Scientist: The target is a Phage-Barnase-EndoU-ColicinE5/D-RelE like nuclease 3 domain-containing protein from Cyanobacteriota.

Target sequence: MDKIAISRNGVSIRLPHERWQHIIERHGGLDDKQDFLLEAIANPDKIITGNDGALMAIKELEVGKVLVAVYKEETAEDGFVITAFPTRRLNSLNRRIQIWP

Starting nanobody, numbered sequentially along the chain: DVQLVESGGGLVQPGGSLRLSCAASGFTFGNYFMGWFRQAPGKEREFIGTINYKGNGTWYAVSEKGRFTISRDNSKNTLYLQMNSLRPEDTAVYYCARLHLPYIPSGEDYWGQGTLVTVSS

This is the structural model for those sequences.
């Protein structure tokens, strides 16, 4: 069953089960963070530009560590999670254009 | 055919206000981020800002966002730019655009013909 978050633009962003399995296989420490990922998309601290038209929702996990949710809005009605990862490497994120708030 | 037709340009005195309109047809208006650009004589085209699908979120690329407000009325397929406290450096051709990507201008954006705004005494 696919989980869904509503983006800041009102778009339904799908997180398919197989995509979630791929994310946690690749990035340790996210096994219990599926709901947090969806919350990061719905209510981020900020949104920055990703590659090739993707969007990156940023939400603090703990002091100095953020979750990055990478997603795409395919249409005004539908989008999907590309990937997600935790990071402390905020300098590379700060080089990208902030588009929200 | 996609059509974007700007209107409302003209001559205005410094400190004045002007509202530009962009009538859209030939596509589902609510499916796209829409945006405004301007090009002053002898300068490169400048992205002003964009508005999301529903019209409840805007992003402004220029520091002048406090003077300029983008809005849309999806029931009328119309995009608006409200410009206040106009200055001579705001003199430009203003273009409506349908954005291919959320937030980000690209080479695949579709452009209107433009409307000239002249701010002069």

Colleague: All the structures and outcomes here are computed predictions, with no experimental test behind them.

Scientist: The first trial is Tyr103→Arg, in the binder's CDR3. What happens?

Colleague: Predicted affinity decreases sharply. Tyr103 hydrogen-bonds to target Asn9 and rests against target Leu55 and Ile99, whereas the arginine variant has no reliable binding position. A flexible, charged side chain is probably a poor substitute for a ring beside those hydrophobic residues.

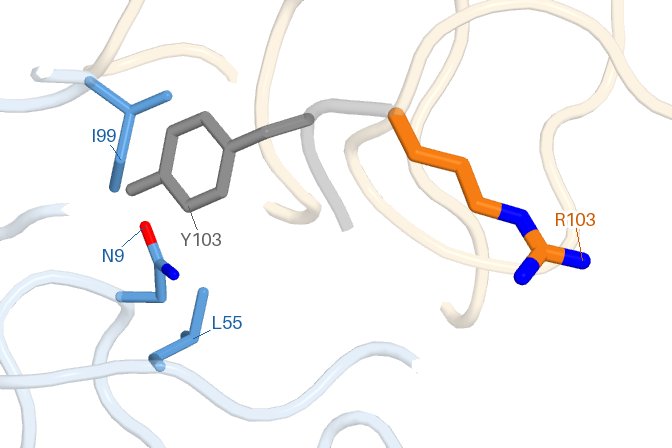
Tyr103→Arg overlaid on the earlier pose near target Asn9, Leu55 and Ile99, with the old side chain gray, the new one orange and target residues blue. Throughout, dashed lines are the polar contacts of just the one model drawn; the description keeps to bonds found in a majority of the models.

Scientist: What about Asn52→Tyr, in CDR2?

Colleague: That is a large predicted loss. The binder's small Asn52 amide hydrogen-bonds to target Asn9. With tyrosine the complex becomes uncertain, perhaps because the ring needs more room than this spot offers.

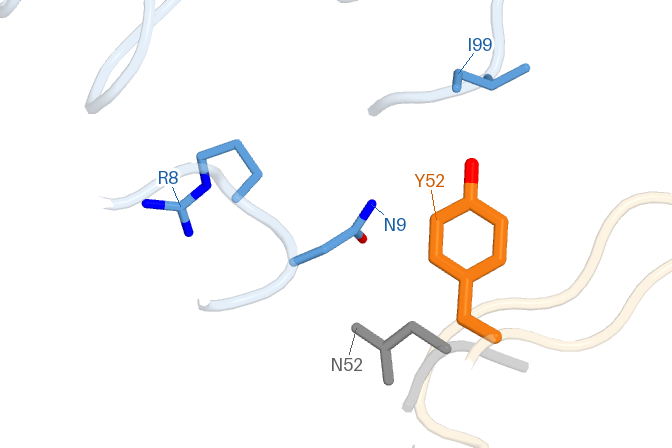
Asn52→Tyr with target Arg8, Asn9 and Ile99.

Scientist: And next door, Tyr53→Ala?

Colleague: It is predicted to bind much more weakly. Tyr53 lies against target Asn9, Val11 and Ala76 and hydrogen-bonds to target Glu73. Alanine has neither the ring nor the hydroxyl, which likely explains why no convincing complex emerges.

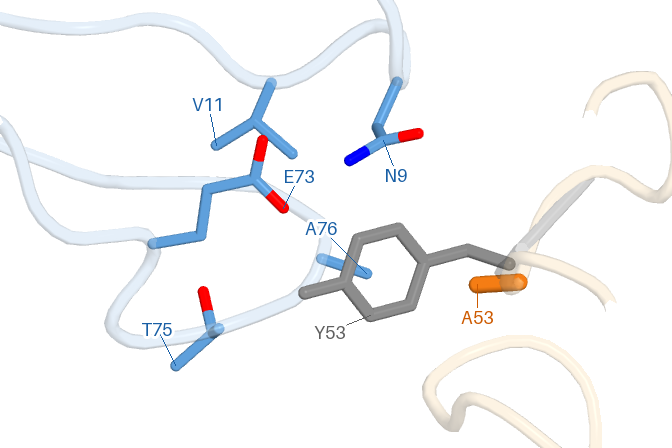
Tyr53→Ala overlaid on the earlier pose, with target Asn9, Val11, Glu73, Thr75 and Ala76.

Scientist: How does Phe33→His fare in CDR1?

Colleague: Predicted binding is greatly reduced. Phe33 sits against target Asn9, and the histidine variant cannot be placed with confidence. Histidine keeps a ring, but a smaller, more polar one that may cover this surface poorly.

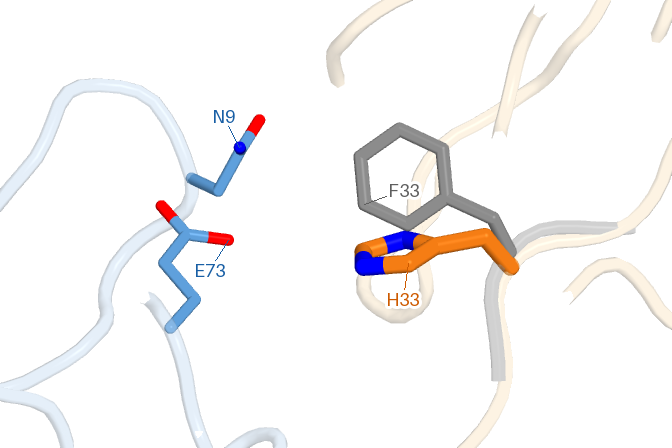
Phe33→His overlaid on the earlier pose, with target Asn9 and Glu73.

Scientist: Back in CDR3, what does Ile104→Ser do?

Colleague: It is far inferior by the score. Ile104 contacts Thr49 on a target strand, and with serine the binding arrangement is unresolved. Serine may be too small, or the loop may need a branched side chain to hold its shape.

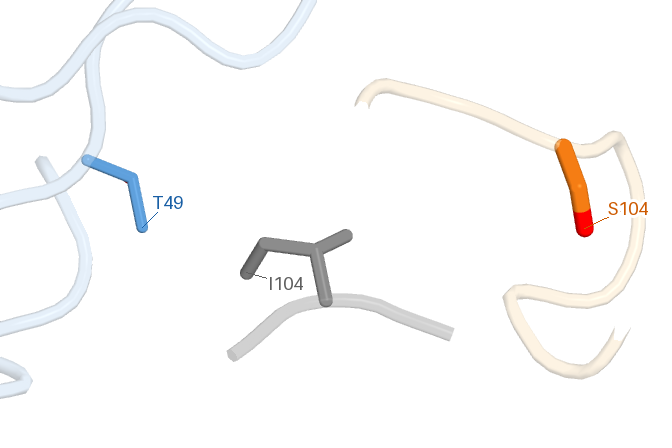
Ile104→Ser overlaid on the earlier pose, with target Thr49.

Scientist: What comes of Tyr53→Val?

Colleague: A large predicted loss, so the starting design remains the current lead. No dependable complex appears. Valine is hydrophobic, but presumably too short to span target Asn9, Val11 and Ala76, and its side chain cannot hydrogen-bond to target Glu73.

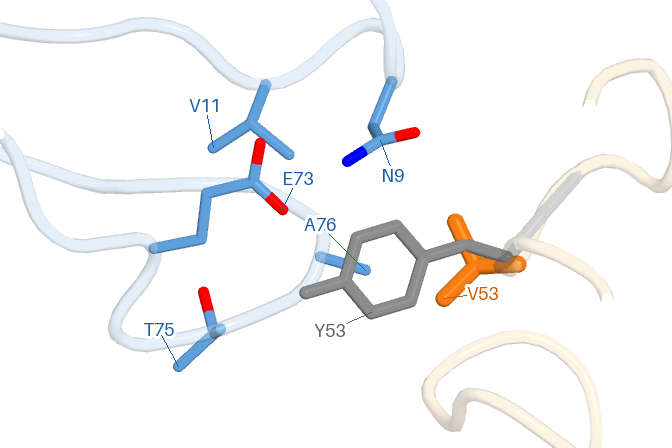
Tyr53→Val overlaid on the earlier pose, with target Asn9, Val11, Glu73, Thr75 and Ala76.

Scientist: And Asn31→Trp, in CDR1?

Colleague: Predicted affinity increases, and this becomes the current lead. Asn31 only grazes target Ala76. Trp31 lies against target Thr75 and Glu77, and its backbone hydrogen-bonds to that of Ala76. The binder's Tyr53 also gains packing against target Glu73 and Thr75, suggesting that the broad indole helps seat both binder loops along this stretch.

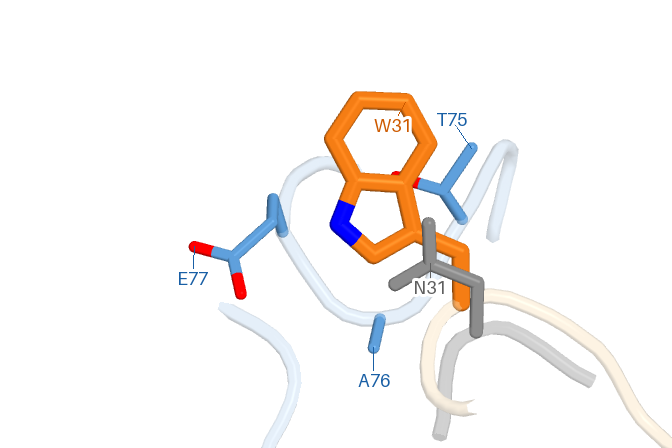
Asn31→Trp with target Thr75, Ala76 and Glu77.

Scientist: How about Gly30→Arg/Phe33→Tyr, in the same loop?

Colleague: The pair is predicted to bind far more weakly than the current lead. Before the edits, Gly30 brushes target Ala76 and Phe33 covers target Asn9; afterwards the binder's placement is uncertain. Losing glycine's flexibility or adding a hydroxyl at position 33 could be responsible, but the effects cannot be separated.

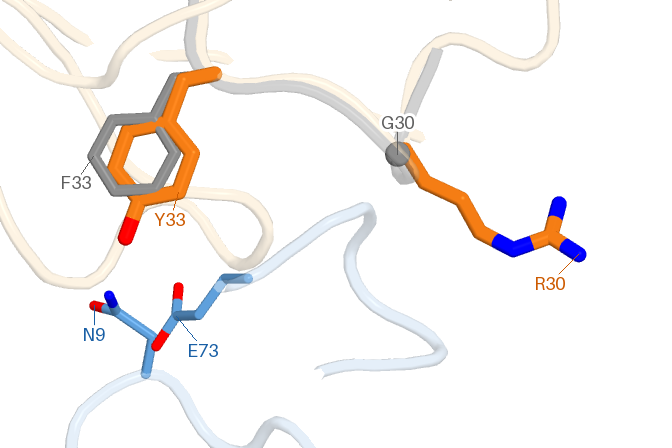
Gly30→Arg/Phe33→Tyr overlaid on the earlier pose, with target Asn9 and Glu73.

Scientist: What does Tyr53→Trp give?

Colleague: Predicted binding is strongly reduced. Tyrosine fits among target Asn9, Val11, Glu73, Thr75 and Ala76, while tryptophan yields no trustworthy fit. Taken with alanine and valine, this suggests the site needs tyrosine's particular shape and its hydroxyl bond to Glu73.

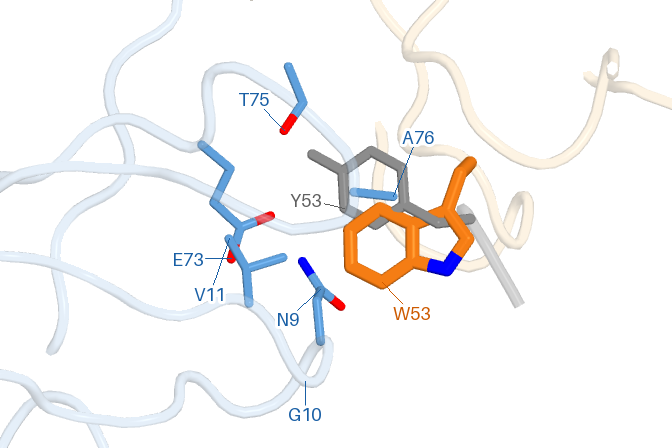
Tyr53→Trp with target Asn9, Gly10, Val11, Glu73, Thr75 and Ala76.

Scientist: And Tyr103→His?

Colleague: Predicted affinity decreases steeply, and the bound arrangement is doubtful. Histidine can form hydrogen bonds, but it may be too short to reach target Asn9 while covering target Leu55 and Ile99 as tyrosine does.

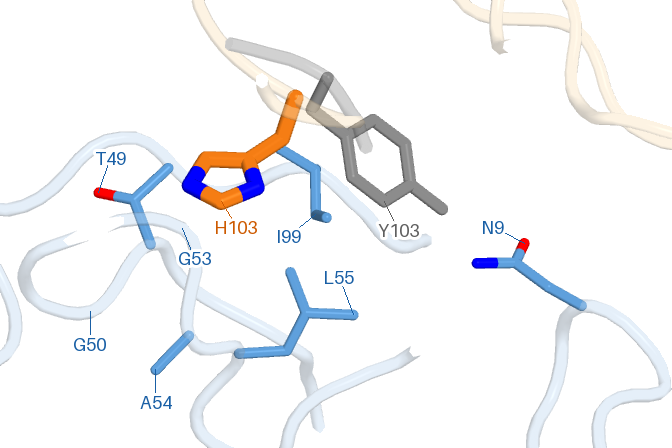
Tyr103→His with target residues including Asn9, Leu55 and Ile99.

Scientist: What happens with Trp31→Asn/Phe33→Arg?

Colleague: That variant is far inferior by the score, with no well-defined complex. It gives up the indole against target Thr75 and Glu77 and replaces the ring beside target Asn9 with a charge. Undoing the earlier gain probably costs something, but arginine's share is unknown.

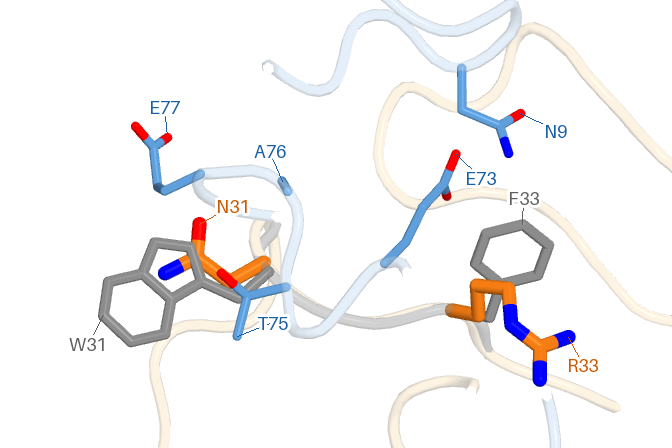
Trp31→Asn/Phe33→Arg overlaid on the earlier pose, with target Asn9, Glu73, Thr75, Ala76 and Glu77.

Scientist: How does Asn52→Asp fare?

Colleague: It brings a large predicted loss and leaves the binding position unclear. Aspartate is about the size of the asparagine that bonds to target Asn9, but it is negative and lacks the amide's hydrogen-bond donor. Matching size alone seems insufficient.

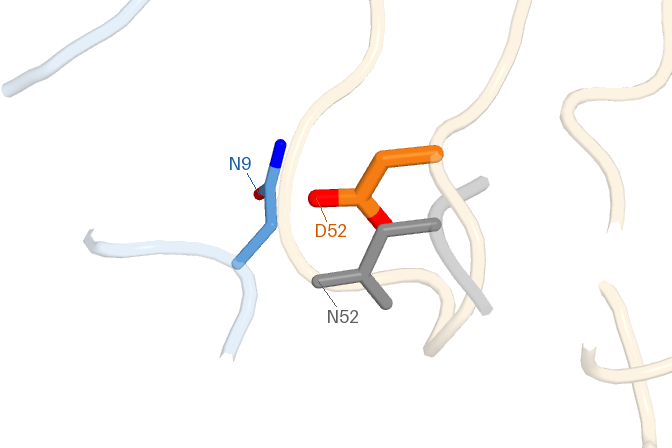
Asn52→Asp with target Asn9.

Scientist: What about Leu101→Tyr, in CDR3?

Colleague: Predicted binding is improved, so Tyr101 joins Trp31 in the current lead. Leucine contacts Gly53 in a target loop, and tyrosine extends that contact to target Asp52. Glycine leaves its backbone accessible, which plausibly suits a flat ring.

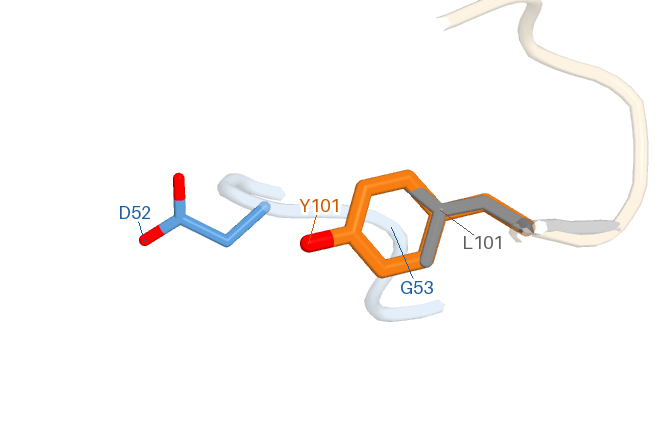
Leu101→Tyr with target Asp52 and Gly53.

Scientist: And Trp31→His/Tyr103→Phe?

Colleague: Together they greatly reduce predicted binding, and the binder cannot be reliably positioned. One edit shrinks the ring against target Thr75 and Glu77, and the other removes the hydroxyl by target Asn9. This trial alone cannot divide the cost.

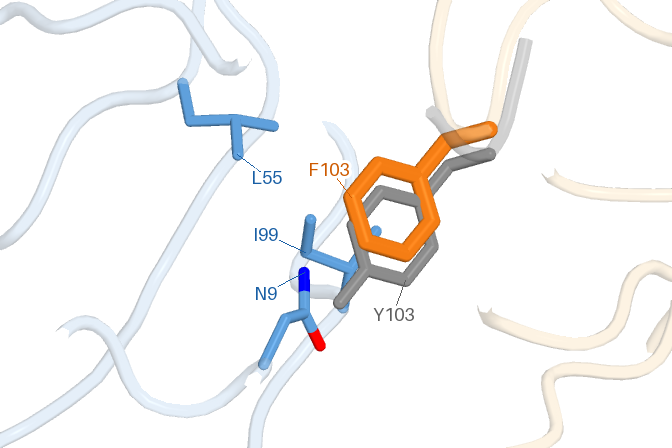
The Tyr103→Phe edit of the pair, with target Asn9, Leu55 and Ile99.

Scientist: What does Tyr103→Phe do alone?

Colleague: It is predicted to bind much more weakly. The ring still meets target Leu55 and Ile99, but the hydrogen bond to target Asn9 disappears. The binder's Phe33 and Asn52 also lose their interactions with Asn9, and its Trp59 loses target Ile99. The hydroxyl therefore seems to organize the surrounding interface. This edit suffices for a large loss, leaving the effect of His31 unknown.

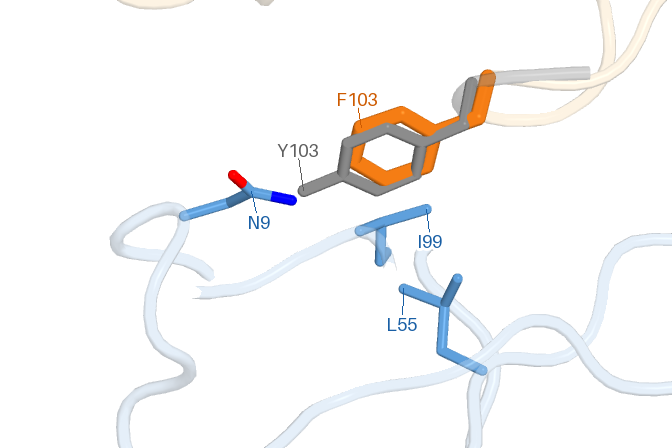
Tyr103→Phe with target Asn9, Leu55 and Ile99.

Scientist: How about Phe33→Ile?

Colleague: Predicted affinity decreases greatly, and no credible complex results. Isoleucine keeps the hydrophobic character but lacks the flat face that phenylalanine presents to target Asn9. Given the histidine result, the position appears to need both.

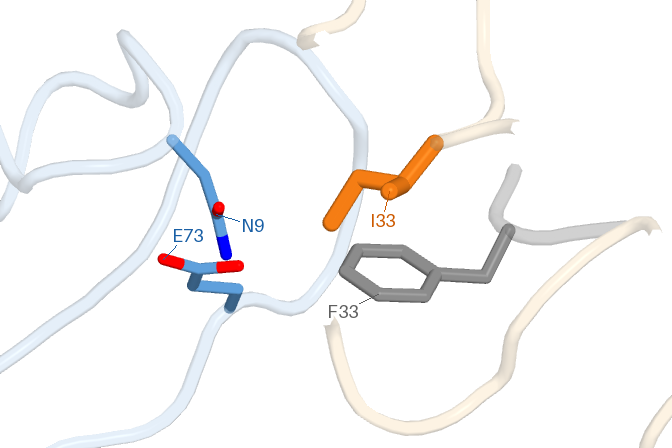
Phe33→Ile with target Asn9 and Glu73.

Scientist: What comes of Tyr101→Phe/Ile104→Thr?

Colleague: A predicted gain, and both edits enter the current lead. Phe101 retains the contacts with target Asp52 and Gly53, so these need no hydroxyl. Thr104, branched like isoleucine, only skims target Thr49, and the binder's Asn52 loses its hydrogen bond to target Asn9. The contacts do not explain the gain, and neither edit can be credited alone.

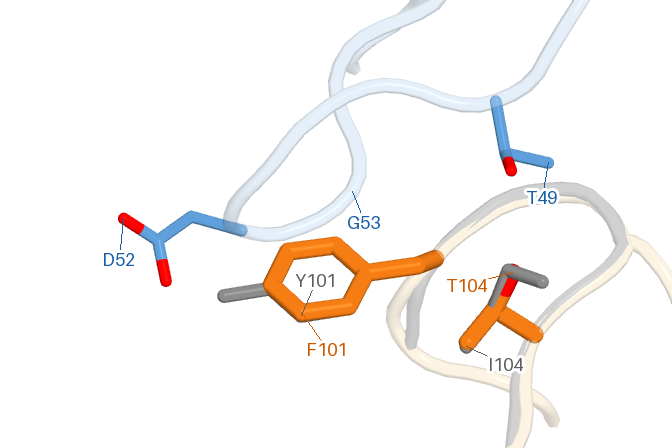
Tyr101→Phe/Ile104→Thr with target Thr49, Asp52 and Gly53.

Scientist: And Phe101→Gly?

Colleague: It is far inferior by the score. The ring's packing against target Asp52 and Gly53 dwindles to a faint touch on Gly53. New contacts, from binder Tyr32 to target Thr75 and binder Pro102 to target Leu55, apparently cannot compensate. Glycine may also loosen CDR3.

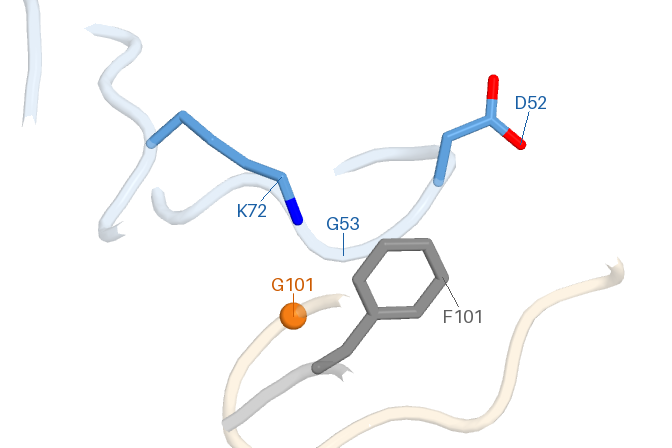
Phe101→Gly with target Asp52, Gly53 and Lys72.

Scientist: What does Asn52→Leu do?

Colleague: Predicted binding is sharply reduced, with the binder's placement in doubt. Asn52 now makes only marginal contact with target Asn9, so the contacts offer little explanation. Alongside tyrosine and aspartate, leucine suggests that a compact, neutral, polar residue is needed, perhaps to shape CDR2.

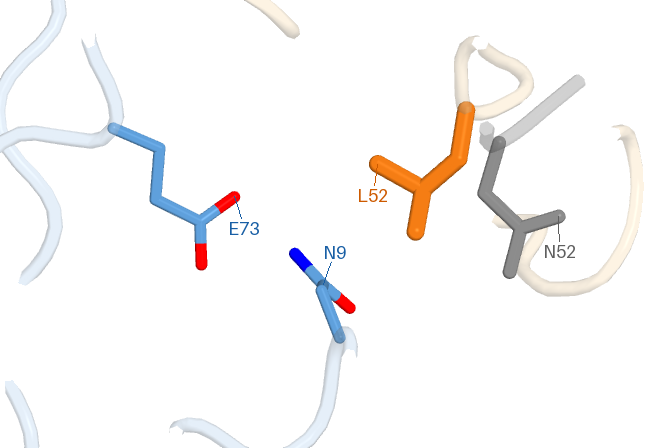
Asn52→Leu with target Asn9 and Glu73.

Scientist: Which design is best overall?

Colleague: The one carrying Asn31→Trp/Leu101→Phe/Ile104→Thr. It is predicted to bind far more tightly than the start, with a confidently modelled interface.

Final sequence: DVQLVESGGGLVQPGGSLRLSCAASGFTFGWYFMGWFRQAPGKEREFIGTINYKGNGTWYAVSEKGRFTISRDNSKNTLYLQMNSLRPEDTAVYYCARLHFPYTPSGEDYWGQGTLVTVSS

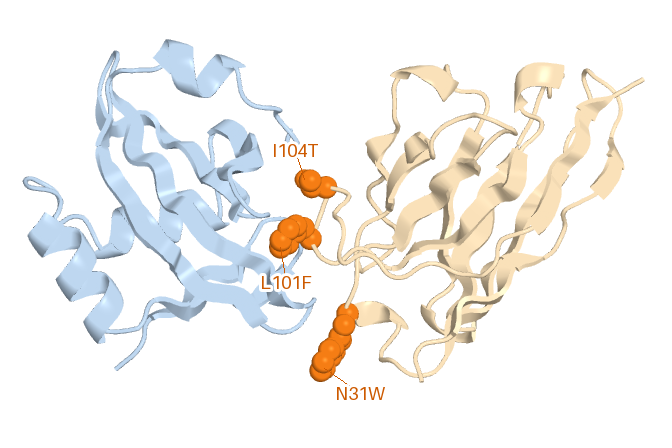
The final complex, with the target pale blue, the binder pale orange and the side chains that differ from the start as orange spheres.

Scientist: So what does this target want from a binder?

Colleague: The predictions favor aromatic side chains with precisely placed hydrogen bonds. The binder's Phe33, Tyr53 and Tyr103 gather around target Asn9. Tyr103 bonds to it while covering target Leu55 and Ile99, and Tyr53 bonds to target Glu73. Around that core, they favor tryptophan at binder position 31 against target Thr75 and Glu77, and phenylalanine or tyrosine at 101 over target Asp52 and Gly53. Binder Trp59 also contacts target Ile99, though no trial varies it.

They also favor keeping the binder's Asn52 and a branched residue at 104, where threonine works alongside Phe101 but serine fares poorly in the starting design. The changes they disfavor are adding charge near target Asn9, stripping the side chain from binder position 101, and replacing the core rings, even with close relatives.